A phenylalanine on a helix of the ribonuclease P protein component from Oceanospirillaceae sits amid the site studied here, with hydrophobic neighbours and several lysines and arginines around it. The binder is a helical miniprotein of 91 residues. All structures and outcomes below are computed, not measured.

Target sequence: MTMHSYPRELRLLTGGDFQKVFDAVEIKVPDQRILILSRANGLDHPRIGFIISKKNIRRAVKRNLVRRIMRESFRLNQDKLPAHDMIIMVRKGAGEIGSDDLHRLAKKCWSRLNKKVNQVHSAK

Starting binder: NFNLTEEEKKLFIAVLKEALESLDDAKEWLRGRLEELKEEGGEEDEEKAVQIMIDSLEEESSDLKVIIFELKFGEDEIVDEAEEEARKELQ

Predicted complex (target, then binder):
């Protein structure tokens, strides 16, 4: 992964970065096996962070796989995503999703996120 | 545990945020050490050991973030709200 593809500025890096989203969640995108929380960030690009716990995915190799796939999907779709800070949280069963299914799930979640953000903009 | 007041939850969240900051500091220190090893031409095994430590701290950070989320939102409750919102949007 190169800095041009996924530079640090596209990432939620610190506990404080995550807490800012937790303190004022604007958008929730639910699924059986993942949850996305986001808020507007005031930047000109999206940022993403991951919460992939042992509680929900016991095996480290599966945690790393989920992180890698979701990150890659974000990288490939970043030009279509809103200027939000978003947190990807795994839920129980996320580690059992096959790689192709996880890619498809990520794309559906991006579409749902965009739809919800557009609805909020329209209501203002 | 079951009977935490809102004030007790806020206290625990504050403590957990401080722990996250300490883990952030430790990770940054280790990343600096990793860059030093790469510049010195360090052995691959030493670099891997430092990376394993960084990865372990990232896992600890993720566990703390989940606890903070659960104290703040109640996972079932926020998911139920999100699903209800999504159902309304499809109609």
């Amino acid at each position: 992964m190169t800095m041009h593809s996924y530079p640090r500025e596209l990432r939620l890096l610190t506990g404080g970065d995550f807490q800012k989203v937790f303190d004022a969640v604007e958008i929730k995108v639910p699924d059986q096996r993942i949850l996305i929380l986001s808020r507007a960030n005031g930047l000109d690009h999206p940022r993403i962070g991951f919460i992939i716990s042992k509680k929900n995915i016991r095996r480290a190799v599966k945690r790393n796989l989920v992180r890698r796939i979701m990150r890659e999907s974000f990288r490939l779709n970043q030009d279509k995503l809103p200027a939000h800070d978003m947190i990807i949280m795994v839920r129980k069963g996320a580690g059992e999703i096959g790689s192709d299914d996880l890619h498809r799930l990520a794309k559906k979640c991006w579409s749902r996120l965009n739809k919800k953000v557009n609805q909020v903009h329209s209501a203002k | 545990n079951f009977n935490l007041t809102e004030e007790e939850k806020k206290l625990f969240i504050a403590v957990l945020k401080e722990a996250l900051e300490s883990l952030d500091d430790a990770k940054e220190w280790l990343r600096g050490r990793l860059e030093e090893l790469k510049e010195e031409g360090g052995e691959e095994d030493e670099e891997k050991a430092v990376q394993i430590m960084i990865d372990s701290l990232e896992e600890e950070s993720s566990d703390l973030k989940v606890i903070i989320f659960e104290l703040k939102f109640g996972e079932d409750e926020i998911v139920d709200e999100a699903e209800e919102e999504a159902r309304k949007e499809l109609q």

That phenylalanine, Phe22, lies against the binder's second helix, while the first and third helices supply flanking contacts. Each step makes replacements in the best binder so far, called the reference, which is initially the starting design.

Problem: Step 1 changes glutamate 59 to tryptophan, isoleucine 68 to leucine and phenylalanine 73 to valine, all in helix 2. Glu59 pairs with target Arg63, Ile68 touches target Gln19 and Phe22, and Phe73 meets target Phe22 and Val25. What happens?

Solution: The variant underperforms in silico and has no reliable pose. Losing a charge pair and an aromatic ring may both matter.

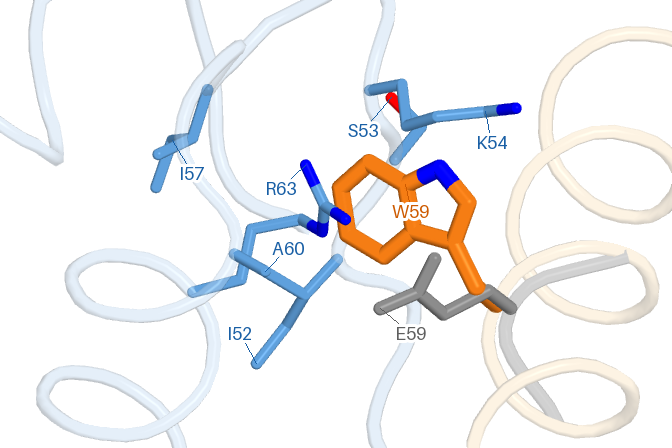
Glutamate 59 to tryptophan, overlaid on the reference pose, with the old side chain gray, the new one orange and target residues including Lys54 and Arg63 blue. Here and below, any dashes link polar atoms that lie close in one sampled model; a bond that most other predictions lack is treated as absent in the text.

Problem: Step 2 changes glutamate 60 to lysine in helix 2, where it only grazes target Lys54. How does the design respond?

Solution: It comes out far behind in the prediction and cannot be placed confidently. Repulsion from this positively charged stretch of the target is a likely cause.

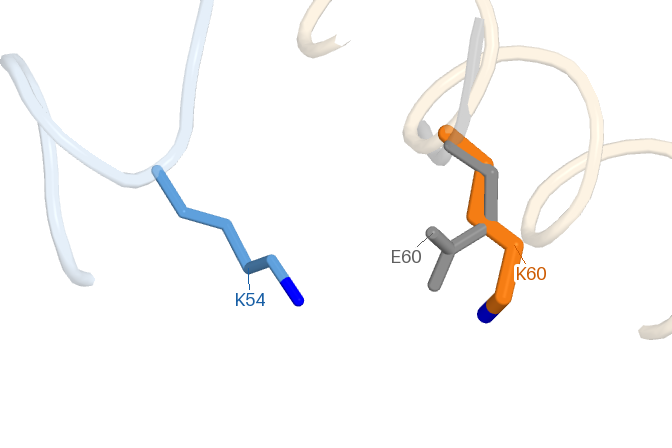
Glutamate 60 to lysine, overlaid on the reference pose beside target Lys54.

Problem: Step 3 changes glutamate 59 to aspartate, shortening the side chain paired with target Arg63. What do you expect?

Solution: This variant outperforms in silico and becomes the reference. The salt bridge persists, and binder Asp63 now rests against target Lys54. The shorter acid may let the helix settle better against this loop.

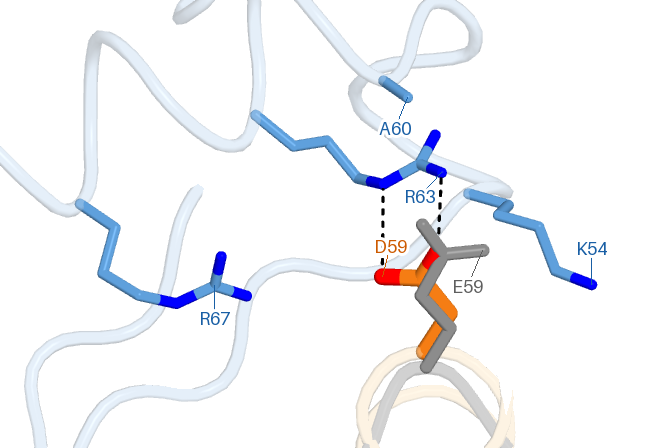
Glutamate 59 to aspartate, with target Lys54, Arg63 and Arg67.

Problem: Step 4 changes aspartate 63 to serine and lysine 65 to leucine in helix 2, and valine 79 to methionine in helix 3. Asp63 forms a hydrogen bond and a salt bridge with target Lys54, Lys65 lies on target Phe18 and Ile51, and Val79 touches target Arg91. What is the net effect?

Solution: The design is expected to be a much stronger binder, and all three replacements carry forward. Leu65 keeps the same hydrophobic partners, plausibly without the cost of burying a charge, and Met79 additionally reaches target Pro30. Ser63 has no lasting contact. Binder Ser62 gains a hydrogen bond to the backbone of target Ile52, while binder Val66 leaves target Ser53. This step alone cannot apportion the credit.

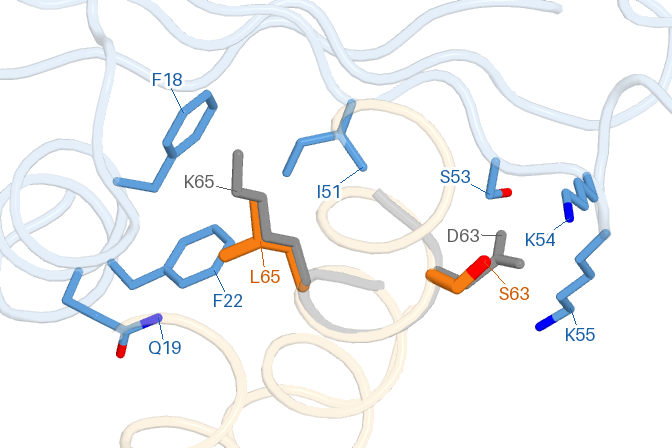
Lysine 65 to leucine and aspartate 63 to serine, with target Phe18, Ile51 and Lys54.

Problem: Step 5 changes leucine 65 to phenylalanine, against target Phe18 and Ile51. How does a ring fare here?

Solution: It underperforms by a wide margin in silico. Phe65 retains both partners and adds target Gly15, so the ring may be too bulky for the space.

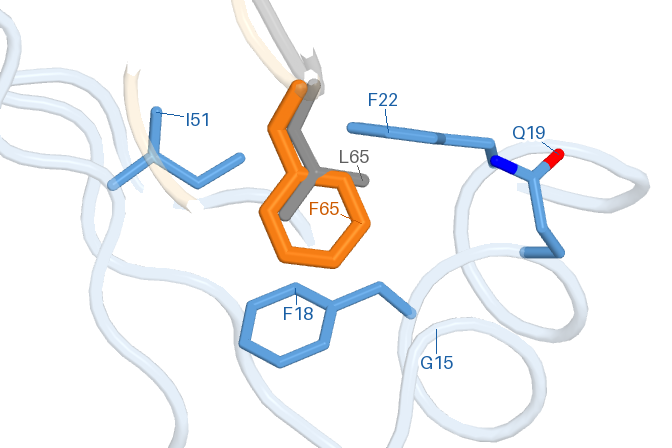
Leucine 65 to phenylalanine, with target Gly15, Phe18 and Ile51.

Problem: Step 6 changes lysine 72 to phenylalanine, methionine 79 to aspartate and glutamate 81 to aspartate. Lys72, in helix 2, lies on target Phe22 and pairs with Asp23. In helix 3, Met79 touches target Pro30 and Arg91, and Glu81 touches target Lys28. What follows?

Solution: The prediction puts this variant behind. Phe72 keeps its neighbours but cannot form a salt bridge, neither aspartate holds a contact, and binder Ile78 leaves target Lys28. Any of these losses could contribute.

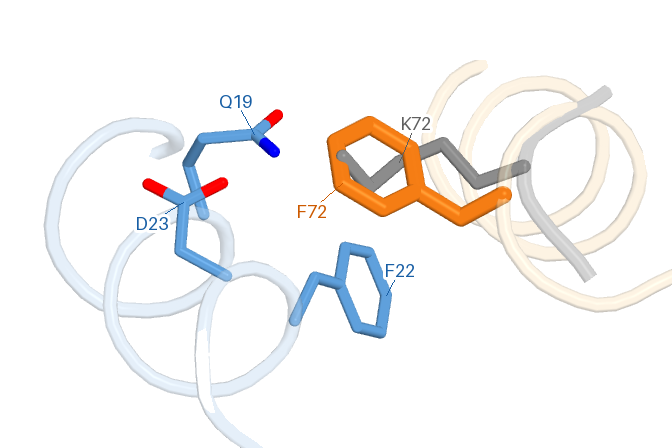
Lysine 72 to phenylalanine, with target Gln19, Phe22 and Asp23.

Problem: Step 7 changes leucine 65 to methionine and glutamate 85 to tryptophan. Leu65 sits on target Phe18 and Ile51, while Glu85, in helix 3, brushes target Lys28 and Lys116. How does the pair compare?

Solution: A weaker binder is expected. Met65 keeps the same partners and Trp85 reaches target Pro30 and Arg112, but binder Ile78 loses target Lys28. Flexible methionine may fit less snugly, or tryptophan may disturb helix 3.

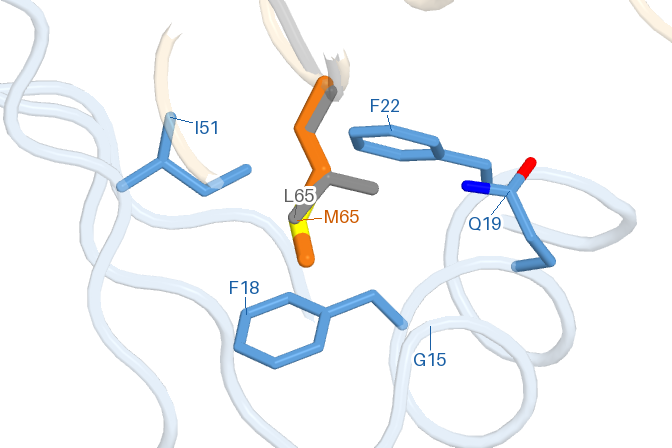
Leucine 65 to methionine, with target Phe18, Phe22 and Ile51.

Problem: Step 8 changes aspartate 59 to asparagine and glutamate 83 to glycine. Asp59 pairs with target Arg63 and Arg67, while Glu83, in helix 3, has no stable partner. What is your guess?

Solution: The design comes out behind in the prediction. Neutral Asn59 only skims those arginines and target Ile52, and Gly83 remains unengaged. Lost salt bridges or a helix loosened by glycine could explain it.

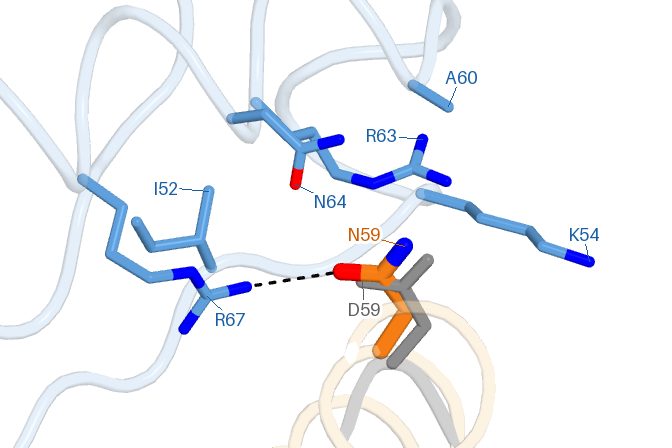
Aspartate 59 to asparagine, with target Ile52, Arg63 and Arg67.

Problem: Step 9 changes serine 62 to phenylalanine, isoleucine 78 to glutamate and glutamate 81 to glycine. Ser62, in helix 2, nestles against target Ile51 and Ile52, bonding to the latter's backbone. The other two touch target Lys28. What results?

Solution: This variant underperforms heavily in silico, with no dependable pose. A ring may not fit so near the target backbone, though the helix 3 replacements could also be responsible.

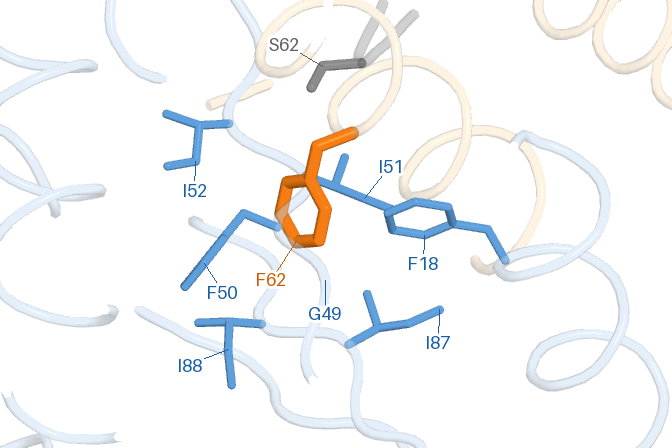
Serine 62 to phenylalanine, overlaid on the reference pose near target Phe50, Ile51 and Ile52.

Problem: Step 10 changes aspartate 59 to glutamate, phenylalanine 73 to methionine and methionine 79 to valine. On the target, the first meets Arg63 and Arg67, the second Phe22, and the third Pro30 and Arg91. Where does this land?

Solution: It lands behind in the prediction. Glu59 touches target Lys54 and keeps Arg63 but not Arg67, Val79 keeps only target Pro30, and binder Lys72 leaves target Phe22. New contacts from Met73 to target Val25 and binder Glu75 to target Arg91 apparently do not compensate.

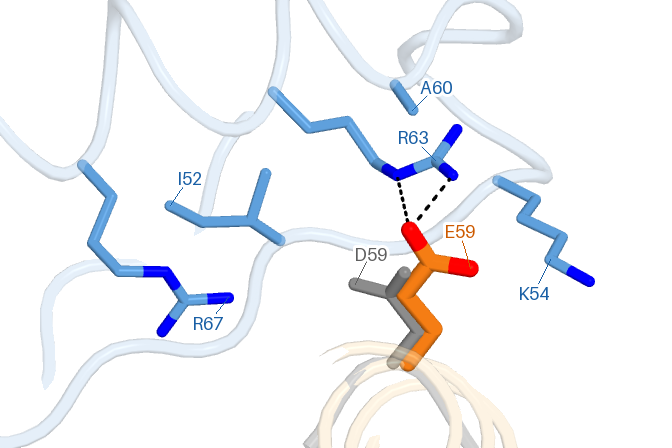
Aspartate 59 to glutamate, with target Lys54, Arg63 and Arg67.

Problem: Step 11 changes glutamate 83 to proline and glutamate 89 to asparagine in helix 3. Glu83 lacks a regular partner, and Glu89 pairs with target Arg112. What happens?

Solution: The variant is expected to bind more weakly. Neither new residue engages the target steadily, and binder Ser62 loses its contact with target Ile51 and its bond to Ile52. Proline may distort the helix, and the missing salt bridge may add to the cost.

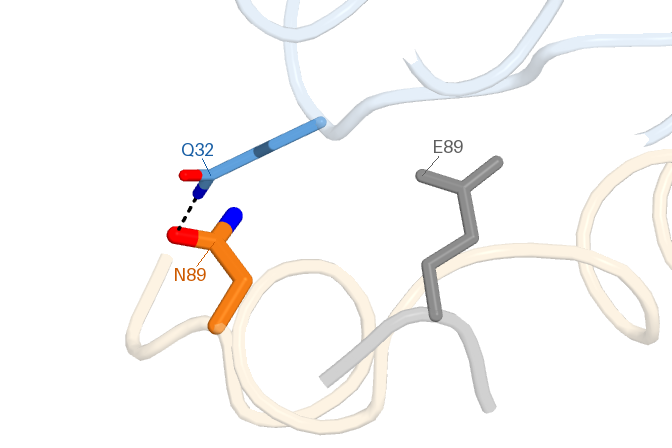
Glutamate 89 to asparagine near target Gln32, with the old binder overlaid on the new pose.

Problem: Step 12 changes aspartate 59 to glutamine and serine 63 to aspartate. Asp59 pairs with target Arg63 and Arg67, while Ser63 holds nothing consistently. What does moving the charge do?

Solution: The design comes out ahead in the prediction and becomes the reference. Gln59 hydrogen-bonds to target Arg63 and the Ile52 backbone, and touches Lys54. Binder Asp63 regains its bonds with that lysine, and binder Val66 returns to target Ser53. These gains seem to outweigh reduced contacts at binder Ser62 and a lost salt bridge between binder Glu28 and target Arg8.

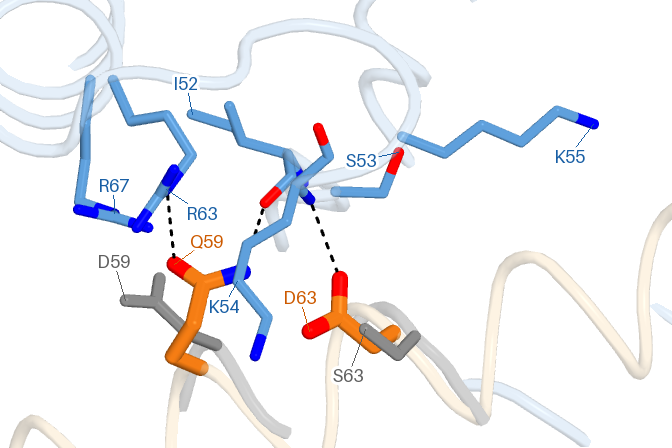
Aspartate 59 to glutamine and serine 63 to aspartate, with target Ile52, Lys54 and Arg63.

Problem: Step 13 changes leucine 65 to lysine, restoring the starting residue beside target Phe18 and Ile51. How does it do in this setting?

Solution: A much weaker binder is expected, and no trustworthy pose emerges. A charge probably suits this hydrophobic patch poorly, which supports a role for leucine in step 4.

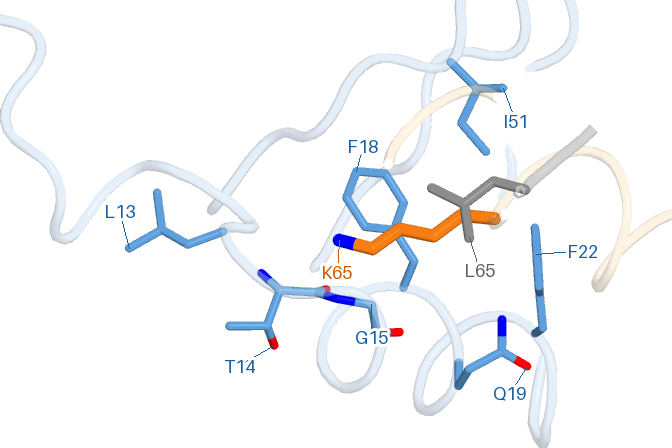
Leucine 65 to lysine, overlaid on the reference pose near target Phe18 and Ile51.

Problem: Step 14 changes isoleucine 68 to phenylalanine, phenylalanine 73 to glutamine and alanine 82 to phenylalanine. Ile68 touches target Gln19 and Phe22, Phe73 covers target Phe22 and Val25, and Ala82, in helix 3, meets target Lys28 and Pro30. What comes of redistributing the rings?

Solution: The variant falls far behind in the prediction. Phe68 keeps its partners, but Gln73 merely grazes target Lys28, Phe82 retains only target Pro30, and binder Lys72 leaves target Phe22. Poorer cover of Phe22 and crowding are both plausible causes.

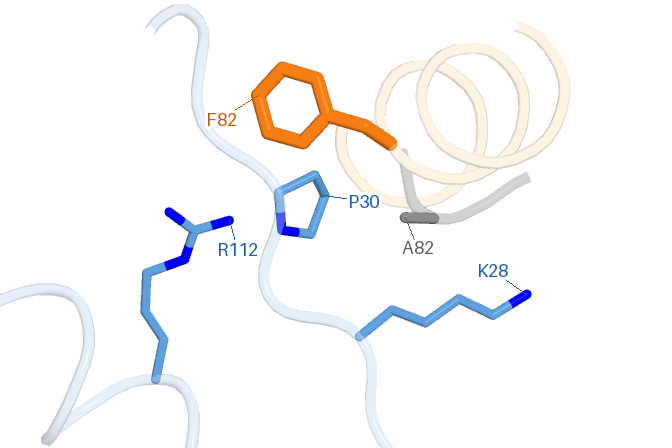
Alanine 82 to phenylalanine, with target Lys28, Pro30 and Arg112.

Problem: Step 15 changes lysine 17 to serine, arginine 31 to glutamate and methionine 79 to tyrosine. In helix 1, Lys17 touches target Gln19 and Arg31 sits near the like charge of target Arg8. Met79 contacts target Pro30, Leu35 and Arg91. What do you expect?

Solution: The design is about level in silico, so the reference stays. Ser17 hydrogen-bonds to target Gln19, Glu31 pairs with target Arg8, and Tyr79 bonds to the target backbone at Asp31 and Gln32. However, binder Phe69 and Phe73 lose target Leu35 and Val25 respectively, perhaps cancelling the polar gains.

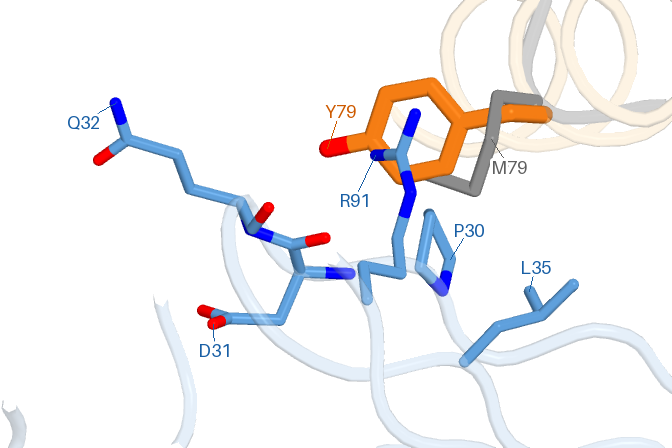
Methionine 79 to tyrosine, with target Pro30, Asp31, Gln32 and Arg91.

Problem: Step 16 changes leucine 20 to histidine, glutamate 75 to tyrosine and glutamate 85 to tryptophan. Leu20, in helix 1, rests on target Gly15, and the helix 3 glutamates pair with target Arg91 and Lys28 respectively. How does this fare?

Solution: It greatly underperforms in silico, and the binder shifts position. His20 meets target Thr14, Tyr75 target Met89, and Trp85 target Lys28 and Pro30, while binder Ile78 and Met79 lose contacts. The new packing probably cannot replace the salt bridges.

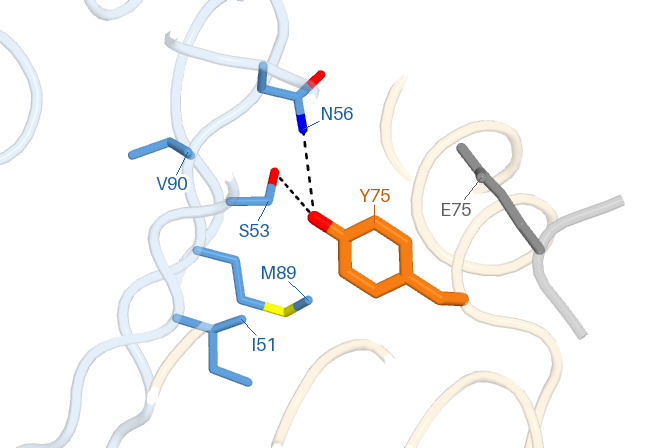
Glutamate 75 to tyrosine near target Ile51 and Met89, with the old binder overlaid on the new pose.

Problem: Step 17 changes glutamine 59 to aspartate and lysine 72 to arginine. Gln59 bonds to target Ile52 and Arg63, and Lys72 engages target Phe22 and Asp23. What is the effect?

Solution: The prediction is roughly a tie, and the reference is kept. Asp59 pairs with target Arg63 and Arg67, Arg72 keeps lysine's partners and adds a bond to target Gln19, and binder Glu28 and Ser62 recover their contacts. Binder Phe73 loses target Val25. The tie suggests, without isolating it, that Asp63 drives the gain in step 12.

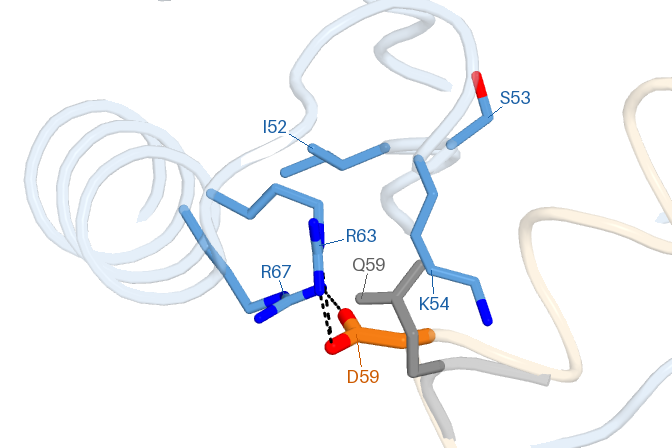
Glutamine 59 to aspartate, with target Ile52, Arg63 and Arg67.

The best design is the reference from step 12, far ahead of the start in the prediction and with a confidently modelled interface. Its net replacements are glutamate 59 to glutamine, lysine 65 to leucine and valine 79 to methionine.

Final binder: NFNLTEEEKKLFIAVLKEALESLDDAKEWLRGRLEELKEEGGEEDEEKAVQIMIDSLEQESSDLLVIIFELKFGEDEIMDEAEEEARKELQ

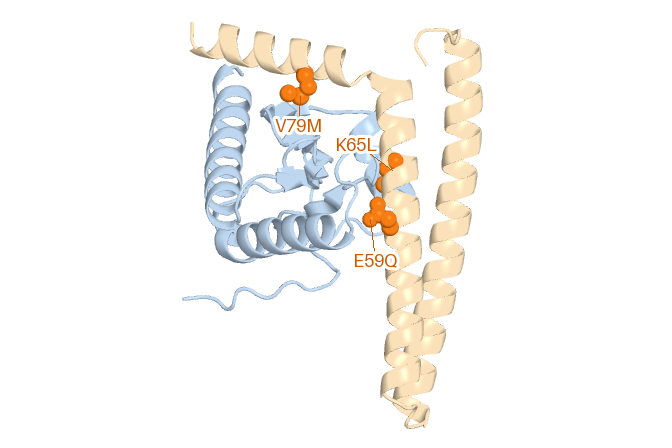
The final complex, with the target pale blue, the binder pale orange and side chains that differ from the start as orange spheres.

The predictions favor a hydrophobic face on binder helix 2. The clearest preference is for leucine at 65, against target Phe18 and Ile51. Binder Ile68, Phe69 and Phe73 cover target Phe22, and methionine at 79 extends the packing to target Pro30, Leu35 and Arg91, though none of these is tested alone.

Around that core, the favored designs carry aspartate or glutamine at 59 facing target Arg63, acids at 60 and 63 beside target Lys54, and lysine or arginine at 72 for target Asp23. Glutamates at 75 and 85 meet target Arg91 and Lys28.

The predictions disfavor lysine at binder position 60 and either lysine or phenylalanine at 65. On the less certain evidence of combined replacements, they also argue against bulky rings at 62, 82 and 85, and against glycine or proline within helix 3.